An arginine on one helix of the target, an ArsR/SmtB family metalloregulator transcription factor from Actinomycetota, was held by the starting antibody Fv through a salt bridge, hydrogen bonds and an aromatic ring. The light chain surrounded this residue, while the heavy chain faced a nearby acidic stretch. All structures and outcomes described here were computed, not measured.

Target sequence: MANVGPYAIGGVTEQTQRIFAALSDPTRRAIFNHLTESGSATPTELADLYPISRQAVSKHLSLLGDAGLVTRTAQGRESIYTANPSGLDQVAVWMDQVDTAWTNRLQKLKRTVENT

Starting Fv: VH: EVQLVESGGGLVQPGGSLRLSCAASGFTFNFRRAHWVRQAPGKGLEWVASIIESYNKMYYADSVKGRFTISADTSKNTAYLQMNSLRAEDTAVYYCARDGYDDGIDAMAYWGQGTLVTVSS VL: DIQMTQSPSSLSASVGDRVTITCRASQSIDDFLAWYQQKPGKAPKLLIYSASILPSGVPSRFSGSRSGTDFTLTISSLQPEDFATYYCQQDDFRPFTFGQGTKVEIK

Residues are numbered sequentially along each chain, and those marked heavy or light belong to the antibody. The target's arginine was Arg54, and its acidic stretch included Glu45 and Asp48.

## Mutant 1: heavy 52

Heavy isoleucine 52, which rested against target Asp48, was changed to serine. The substitution was predicted to be helpful and was kept. Serine still touched Asp48, while heavy Arg32 gained a salt bridge to target Glu78 and heavy Tyr55 gained packing and a hydrogen bond with target His34. The smaller side chain may have let the neighboring loops settle closer.

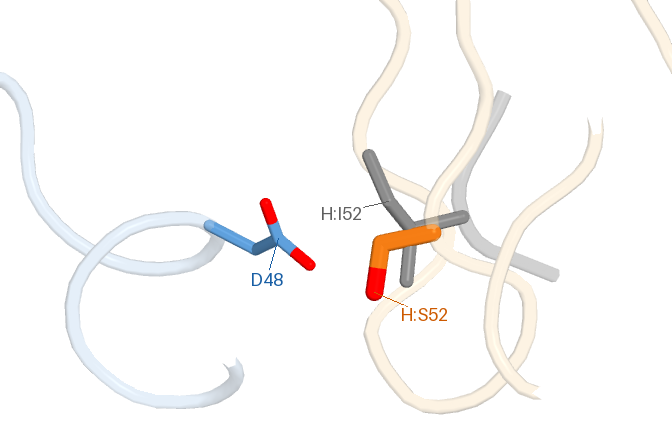
Heavy isoleucine 52 to serine beside target Asp48, with the old side chain gray, the new one orange and target residues blue. Dashes in these pictures mark polar contacts in a single prediction; a bond that most other predictions lack is treated as absent in the text.

## Mutant 2: heavy 52

The same position beside target Asp48 was changed again, from serine to arginine. The calculation strongly disfavored this against the best design so far, and serine stayed. No reliable complex emerged. Despite its complementary charge, arginine was probably too large for a site where serine had outperformed isoleucine.

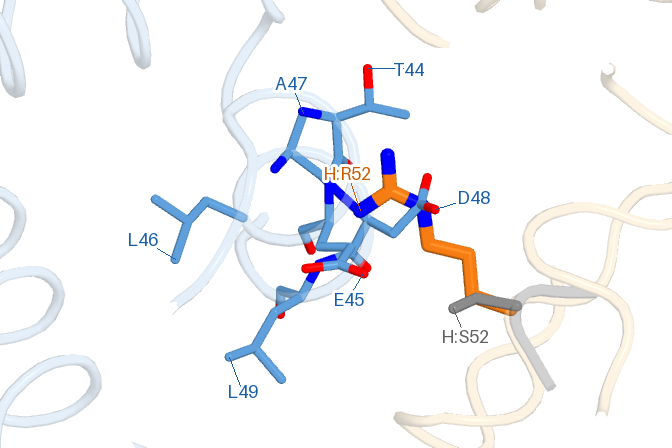
Heavy serine 52 to arginine, overlaid on the earlier pose beside target Thr44 through Leu49.

## Mutant 3: heavy 32 and 55

This mutant combined heavy arginine 32 to leucine with heavy tyrosine 55 to tryptophan. The arginine had touched target Glu45 and paired with Glu78; the tyrosine had lain against target His34, Glu45 and Leu49. The pair was predicted to be very harmful and was dropped. The Fv could not be placed with confidence, perhaps because a salt bridge and a hydrogen-bonding hydroxyl were removed together.

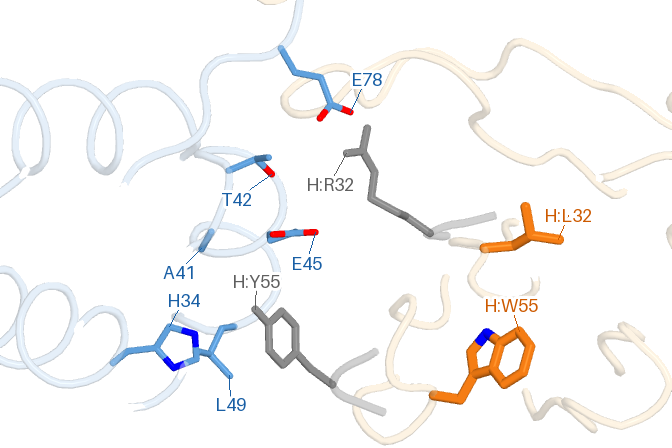
Heavy arginine 32 to leucine and tyrosine 55 to tryptophan, overlaid on the earlier pose near target His34, Glu45, Leu49 and Glu78.

## Mutant 4: heavy 54

Heavy serine 54, which had no consistent target contact, became lysine. The calculation favored this mutant, making it the best design so far. Lysine formed a salt bridge with target Glu45 and a hydrogen bond to the backbone of target Ser40. Its long, positive side chain apparently reached partners that serine could not.

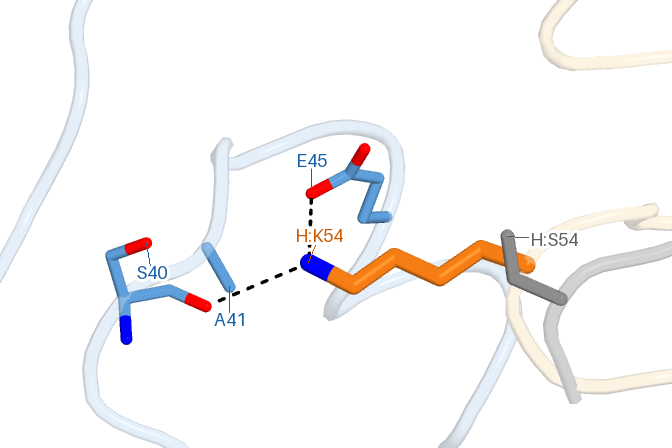
Heavy serine 54 to lysine near target Ser40, Ala41 and Glu45.

## Mutant 5: heavy 33

Heavy arginine 33, salt-bridged to target Asp48, was changed to glutamine. Predicted to be very harmful, the substitution was discarded. It left no dependable binding arrangement. Glutamine can form hydrogen bonds but carries no charge, which suggested that the ion pair mattered.

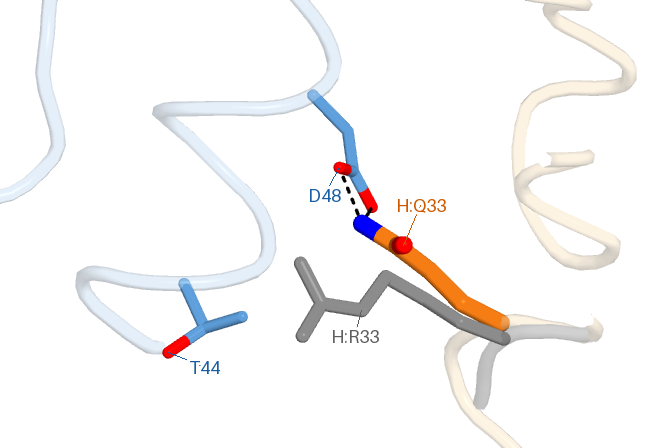
Heavy arginine 33 to glutamine near target Thr44 and Asp48.

## Mutant 6: heavy 59 and light 29

Heavy tyrosine 59 to arginine was paired with light isoleucine 29 to valine. The tyrosine had touched target Asp48 and hydrogen-bonded to its backbone, while the isoleucine had only grazed target Gln55. The combination was predicted to be helpful, and both were carried forward. Arginine bonded to the backbones of target Asp48 and Leu49, and valine still grazed Gln55. Extra positive charge near the acidic stretch was a plausible cause, although neither substitution was tested alone.

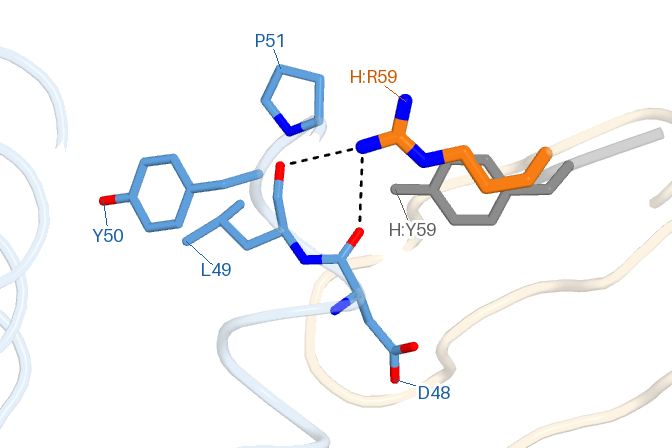
Heavy tyrosine 59 to arginine near target Asp48, Leu49, Tyr50 and Pro51.

## Mutant 7: light 92

Light aspartate 92 was changed to arginine. The aspartate had hydrogen-bonded to the backbone of target Arg54 and Gln55, and to the Gln55 side chain. The calculation strongly disfavored the mutant, so aspartate remained. No convincing complex was found. A carboxylate accepts hydrogen bonds from backbone amides, a role that the long, donating side chain of arginine presumably could not fill.

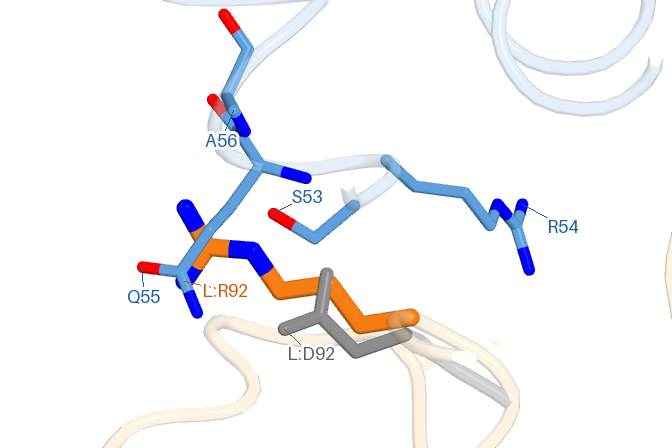
Light aspartate 92 to arginine, overlaid on the earlier pose beside target Ser53 through Ala56.

## Mutant 8: light 49

Light tyrosine 49, a framework residue that by then only brushed target Arg77, became phenylalanine. This was predicted to be harmless but offered no clear gain, and it was not kept. The new ring lay against Arg77, heavy Asp103 gained a backbone hydrogen bond to that residue, and light Ile53 lost contact with it. These small shifts may have canceled out.

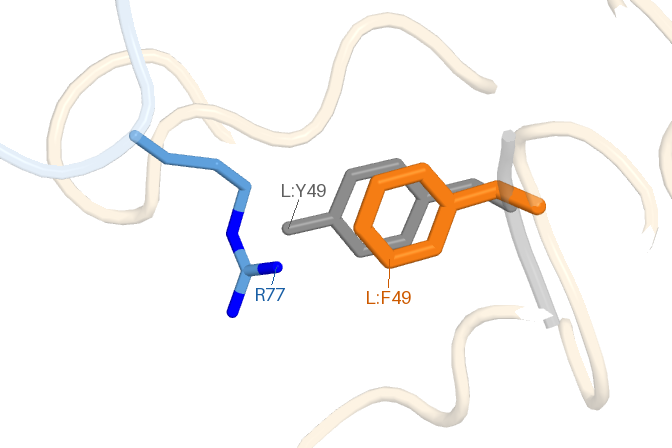
Light tyrosine 49 to phenylalanine beside target Arg77.

## Mutant 9: light 92

Light aspartate 92, still bonded to target Arg54 and Gln55, was changed to tyrosine. The substitution was predicted to be very harmful and was rejected. The complex became uncertain even with this neutral residue, so charge reversal alone was unlikely to explain the earlier arginine result.

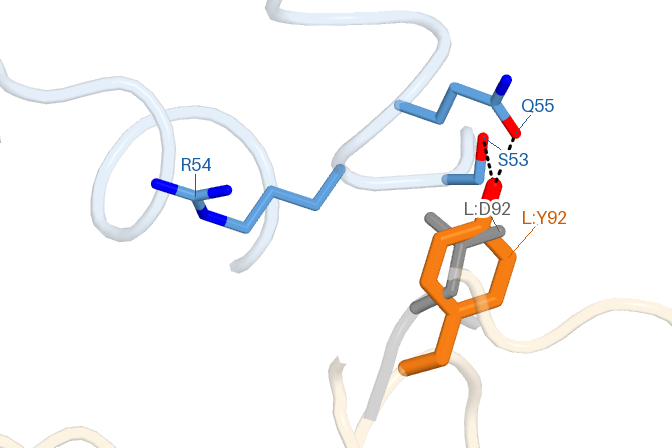
Light aspartate 92 to tyrosine near target Ser53, Arg54 and Gln55.

## Mutant 10: light 29

Light valine 29, in marginal contact with target Gln55, became phenylalanine. Strongly disfavored by the calculation, it was set aside. No trustworthy pose resulted, and the slight original contact did not explain why. A bulky ring might have distorted the loop carrying light Ser28 and Phe32, both of which touched the target.

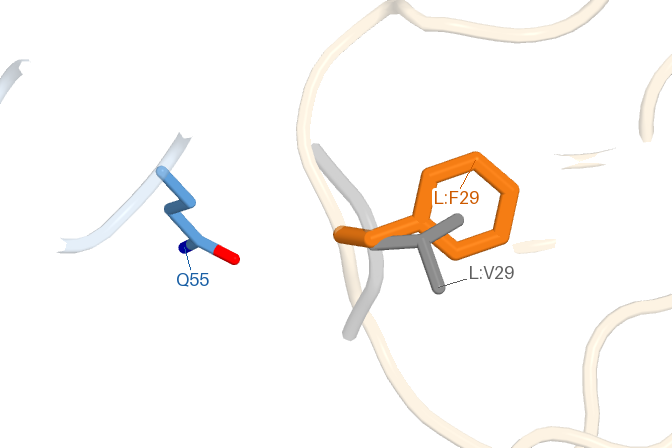
Light valine 29 to phenylalanine near target Gln55.

## Mutant 11: heavy 29, light 29 and 93

Heavy phenylalanine 29 to serine accompanied light valine 29 to isoleucine and light phenylalanine 93 to isoleucine. The first position had no stable target contact, the second grazed target Gln55, and the third covered target Pro51, Ile52 and Ser53. The calculation favored the set, which became the best design so far.

Light Ile93 retained contact with target Ile52 and Ser53. Light Arg94 exchanged hydrogen bonds to the target backbone for a salt bridge with Asp48, and heavy Arg33 met target Thr44. Target Arg77 gained a hydrogen bond with the heavy Asp103 backbone but lost light Ile53. The benefit may have come from this rearrangement, and could not be assigned to one substitution.

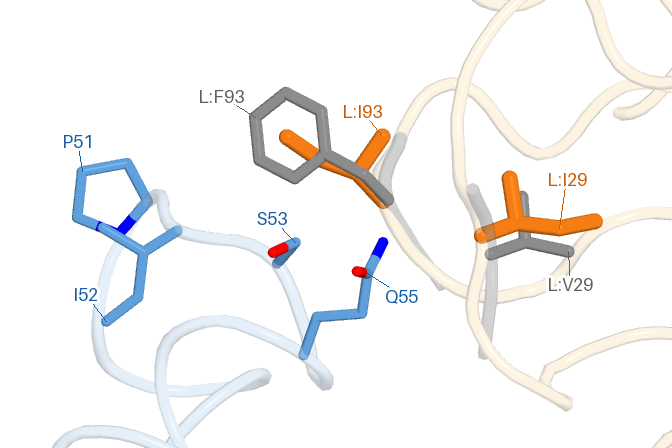
Light phenylalanine 93 to isoleucine and valine 29 to isoleucine near target Pro51, Ile52, Ser53 and Gln55.

## Mutant 12: heavy 33

Heavy arginine 33, which touched target Thr44 and paired with Asp48, was changed to serine. This was predicted to be very harmful, and arginine stayed. Serine hydrogen-bonded to Asp48, while heavy Arg32 left target Glu78 to pair with Asp48 instead. As with glutamine, a neutral polar group seemed a poor replacement for the charge.

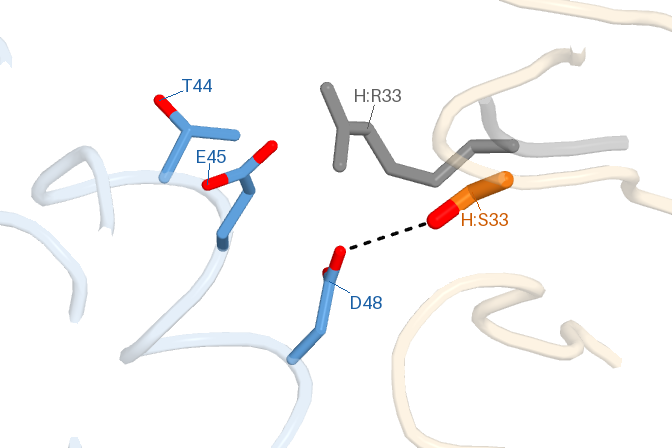
Heavy arginine 33 to serine near target Thr44, Glu45 and Asp48.

## Mutant 13: light 92 and 94

Light aspartate 92 to serine was combined with light arginine 94 to tryptophan. The aspartate had held target Arg54 and Gln55, and the arginine had paired with target Asp48. The calculation strongly disfavored the combination, and neither was retained. Serine preserved only the bond between its backbone and that of Arg54, while tryptophan scarcely reached target Ala47 and Asp48. Either loss of polar contacts could have been responsible.

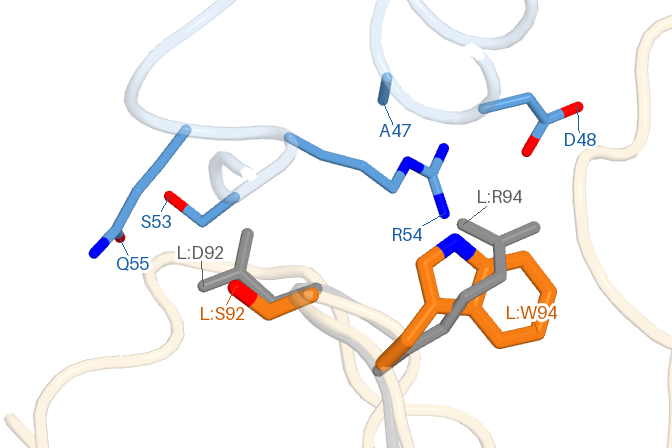
Light aspartate 92 to serine and arginine 94 to tryptophan near target Ala47, Asp48, Arg54 and Gln55.

## Mutant 14: heavy 106

Heavy aspartate 106 became glutamine. Originally paired with target Arg54, it had since come to touch and hydrogen-bond to target Thr44. The substitution was predicted to be very harmful and was dropped. Yet glutamine kept the Thr44 contacts and added hydrogen bonds to Arg54, so its own contacts did not explain the result. Removing a negative charge may have left heavy Arg33, now close to Arg54, more exposed to repulsion. Heavy Asp103 also lost its bond to target Arg77.

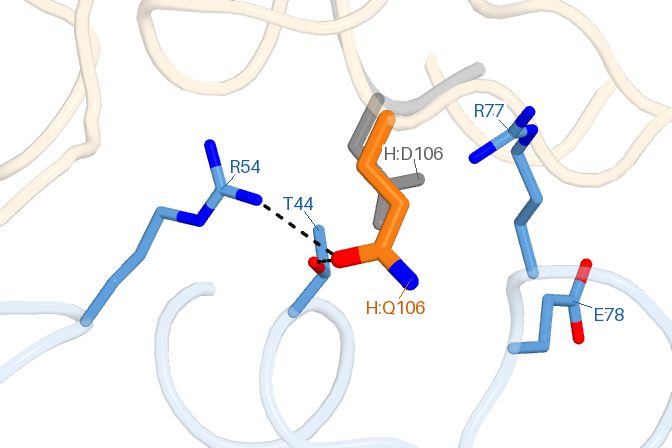
Heavy aspartate 106 to glutamine near target Thr44, Arg54, Arg77 and Glu78.

## Mutant 15: heavy 59 and 106, light 92

This mutant joined heavy arginine 59 to tyrosine, heavy aspartate 106 to valine and light aspartate 92 to histidine. The old residues had bonded to target Asp48, Thr44 and the Arg54–Gln55 segment, respectively. The set was strongly disfavored by the calculation and abandoned. The Fv moved to another surface, with the tyrosine at target Val93 and Asp96, the valine at Thr100, Thr103 and Asn104, and the histidine skimming Gln97. Too little of the original polar network may have survived.

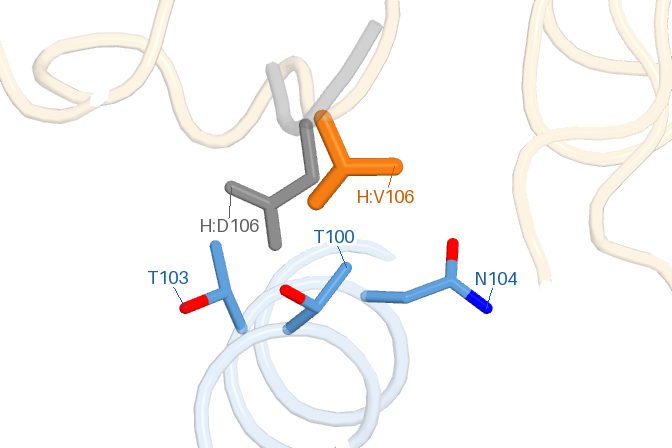
Heavy aspartate 106 to valine near target Thr100, Thr103 and Asn104, with the old binder overlaid on the new pose.

## Mutant 16: light 32, 91 and 92

The light chain received phenylalanine 32 to asparagine, aspartate 91 to asparagine and aspartate 92 to tyrosine. Light Phe32 and Asp92 had contacted target Arg54 and Gln55, and light Asp91 had formed a salt bridge with Arg54. Together they were predicted to be very harmful, and none was kept. No clear binding mode remained. Tyrosine 92 had already been strongly disfavored alone, so little could be inferred about the other two.

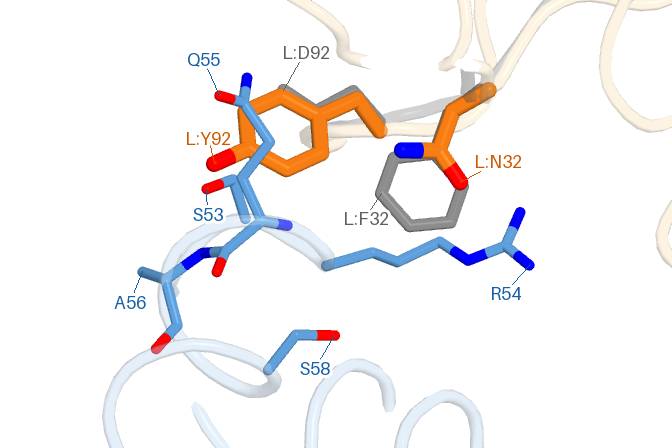
Light phenylalanine 32 to asparagine and aspartate 92 to tyrosine, overlaid on the earlier pose near target Arg54, Gln55 and Ser58.

## Mutant 17: heavy 55 and light 93

Heavy tyrosine 55 to arginine came with light isoleucine 93 to tyrosine. The old ring had contacted target His34, Glu45 and Leu49, and the isoleucine had touched target Ile52 and Ser53. The calculation strongly disfavored the pair, leaving the best design so far unchanged. Without a reliable structure, lost ring contacts at heavy 55 and added bulk at light 93 both remained possible causes.

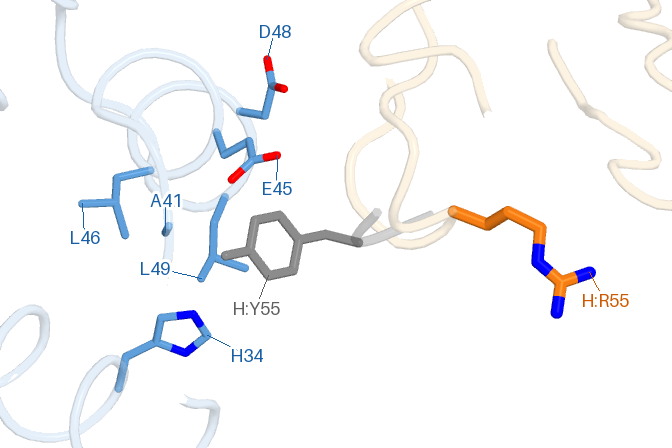
Heavy tyrosine 55 to arginine, overlaid on the earlier pose near target His34, Glu45 and Leu49.

## The design and its site

Mutant 11 was the best overall, strongly favored by the calculation over the start. It carried heavy Ser29, Ser52, Lys54 and Arg59 and light Ile93, with light 29 restored to isoleucine.

Final Fv: VH: EVQLVESGGGLVQPGGSLRLSCAASGFTSNFRRAHWVRQAPGKGLEWVASISEKYNKMRYADSVKGRFTISADTSKNTAYLQMNSLRAEDTAVYYCARDGYDDGIDAMAYWGQGTLVTVSS VL: DIQMTQSPSSLSASVGDRVTITCRASQSIDDFLAWYQQKPGKAPKLLIYSASILPSGVPSRFSGSRSGTDFTLTISSLQPEDFATYYCQQDDIRPFTFGQGTKVEIK

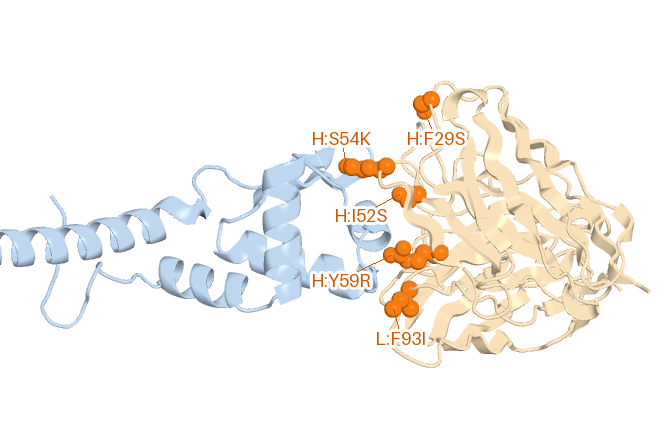
The final complex, with the target pale blue, the binder pale orange and side chains that differ from the start as orange spheres.

The predictions favored a binder matched to two differently charged patches. Target Glu45, Asp48 and Glu78 were met by positive side chains at heavy 32, 33, 54 and 59 and light 94, with the clearest evidence for heavy Arg33 and Lys54. A small residue suited heavy 52, and heavy Tyr55 covered target His34 and Leu49. Around target Arg54 and Gln55, the favored design used light Asp91 for charge, light Asp92 for hydrogen bonds, and light Phe32 and Ile93 for packing, with heavy Asp106 nearby at target Thr44.

The predictions argued against bulky residues at heavy 52 or light 29 and against neutralizing heavy Arg33 or Asp106, even when new hydrogen bonds appeared. Every mutant that replaced light Asp92 was strongly disfavored.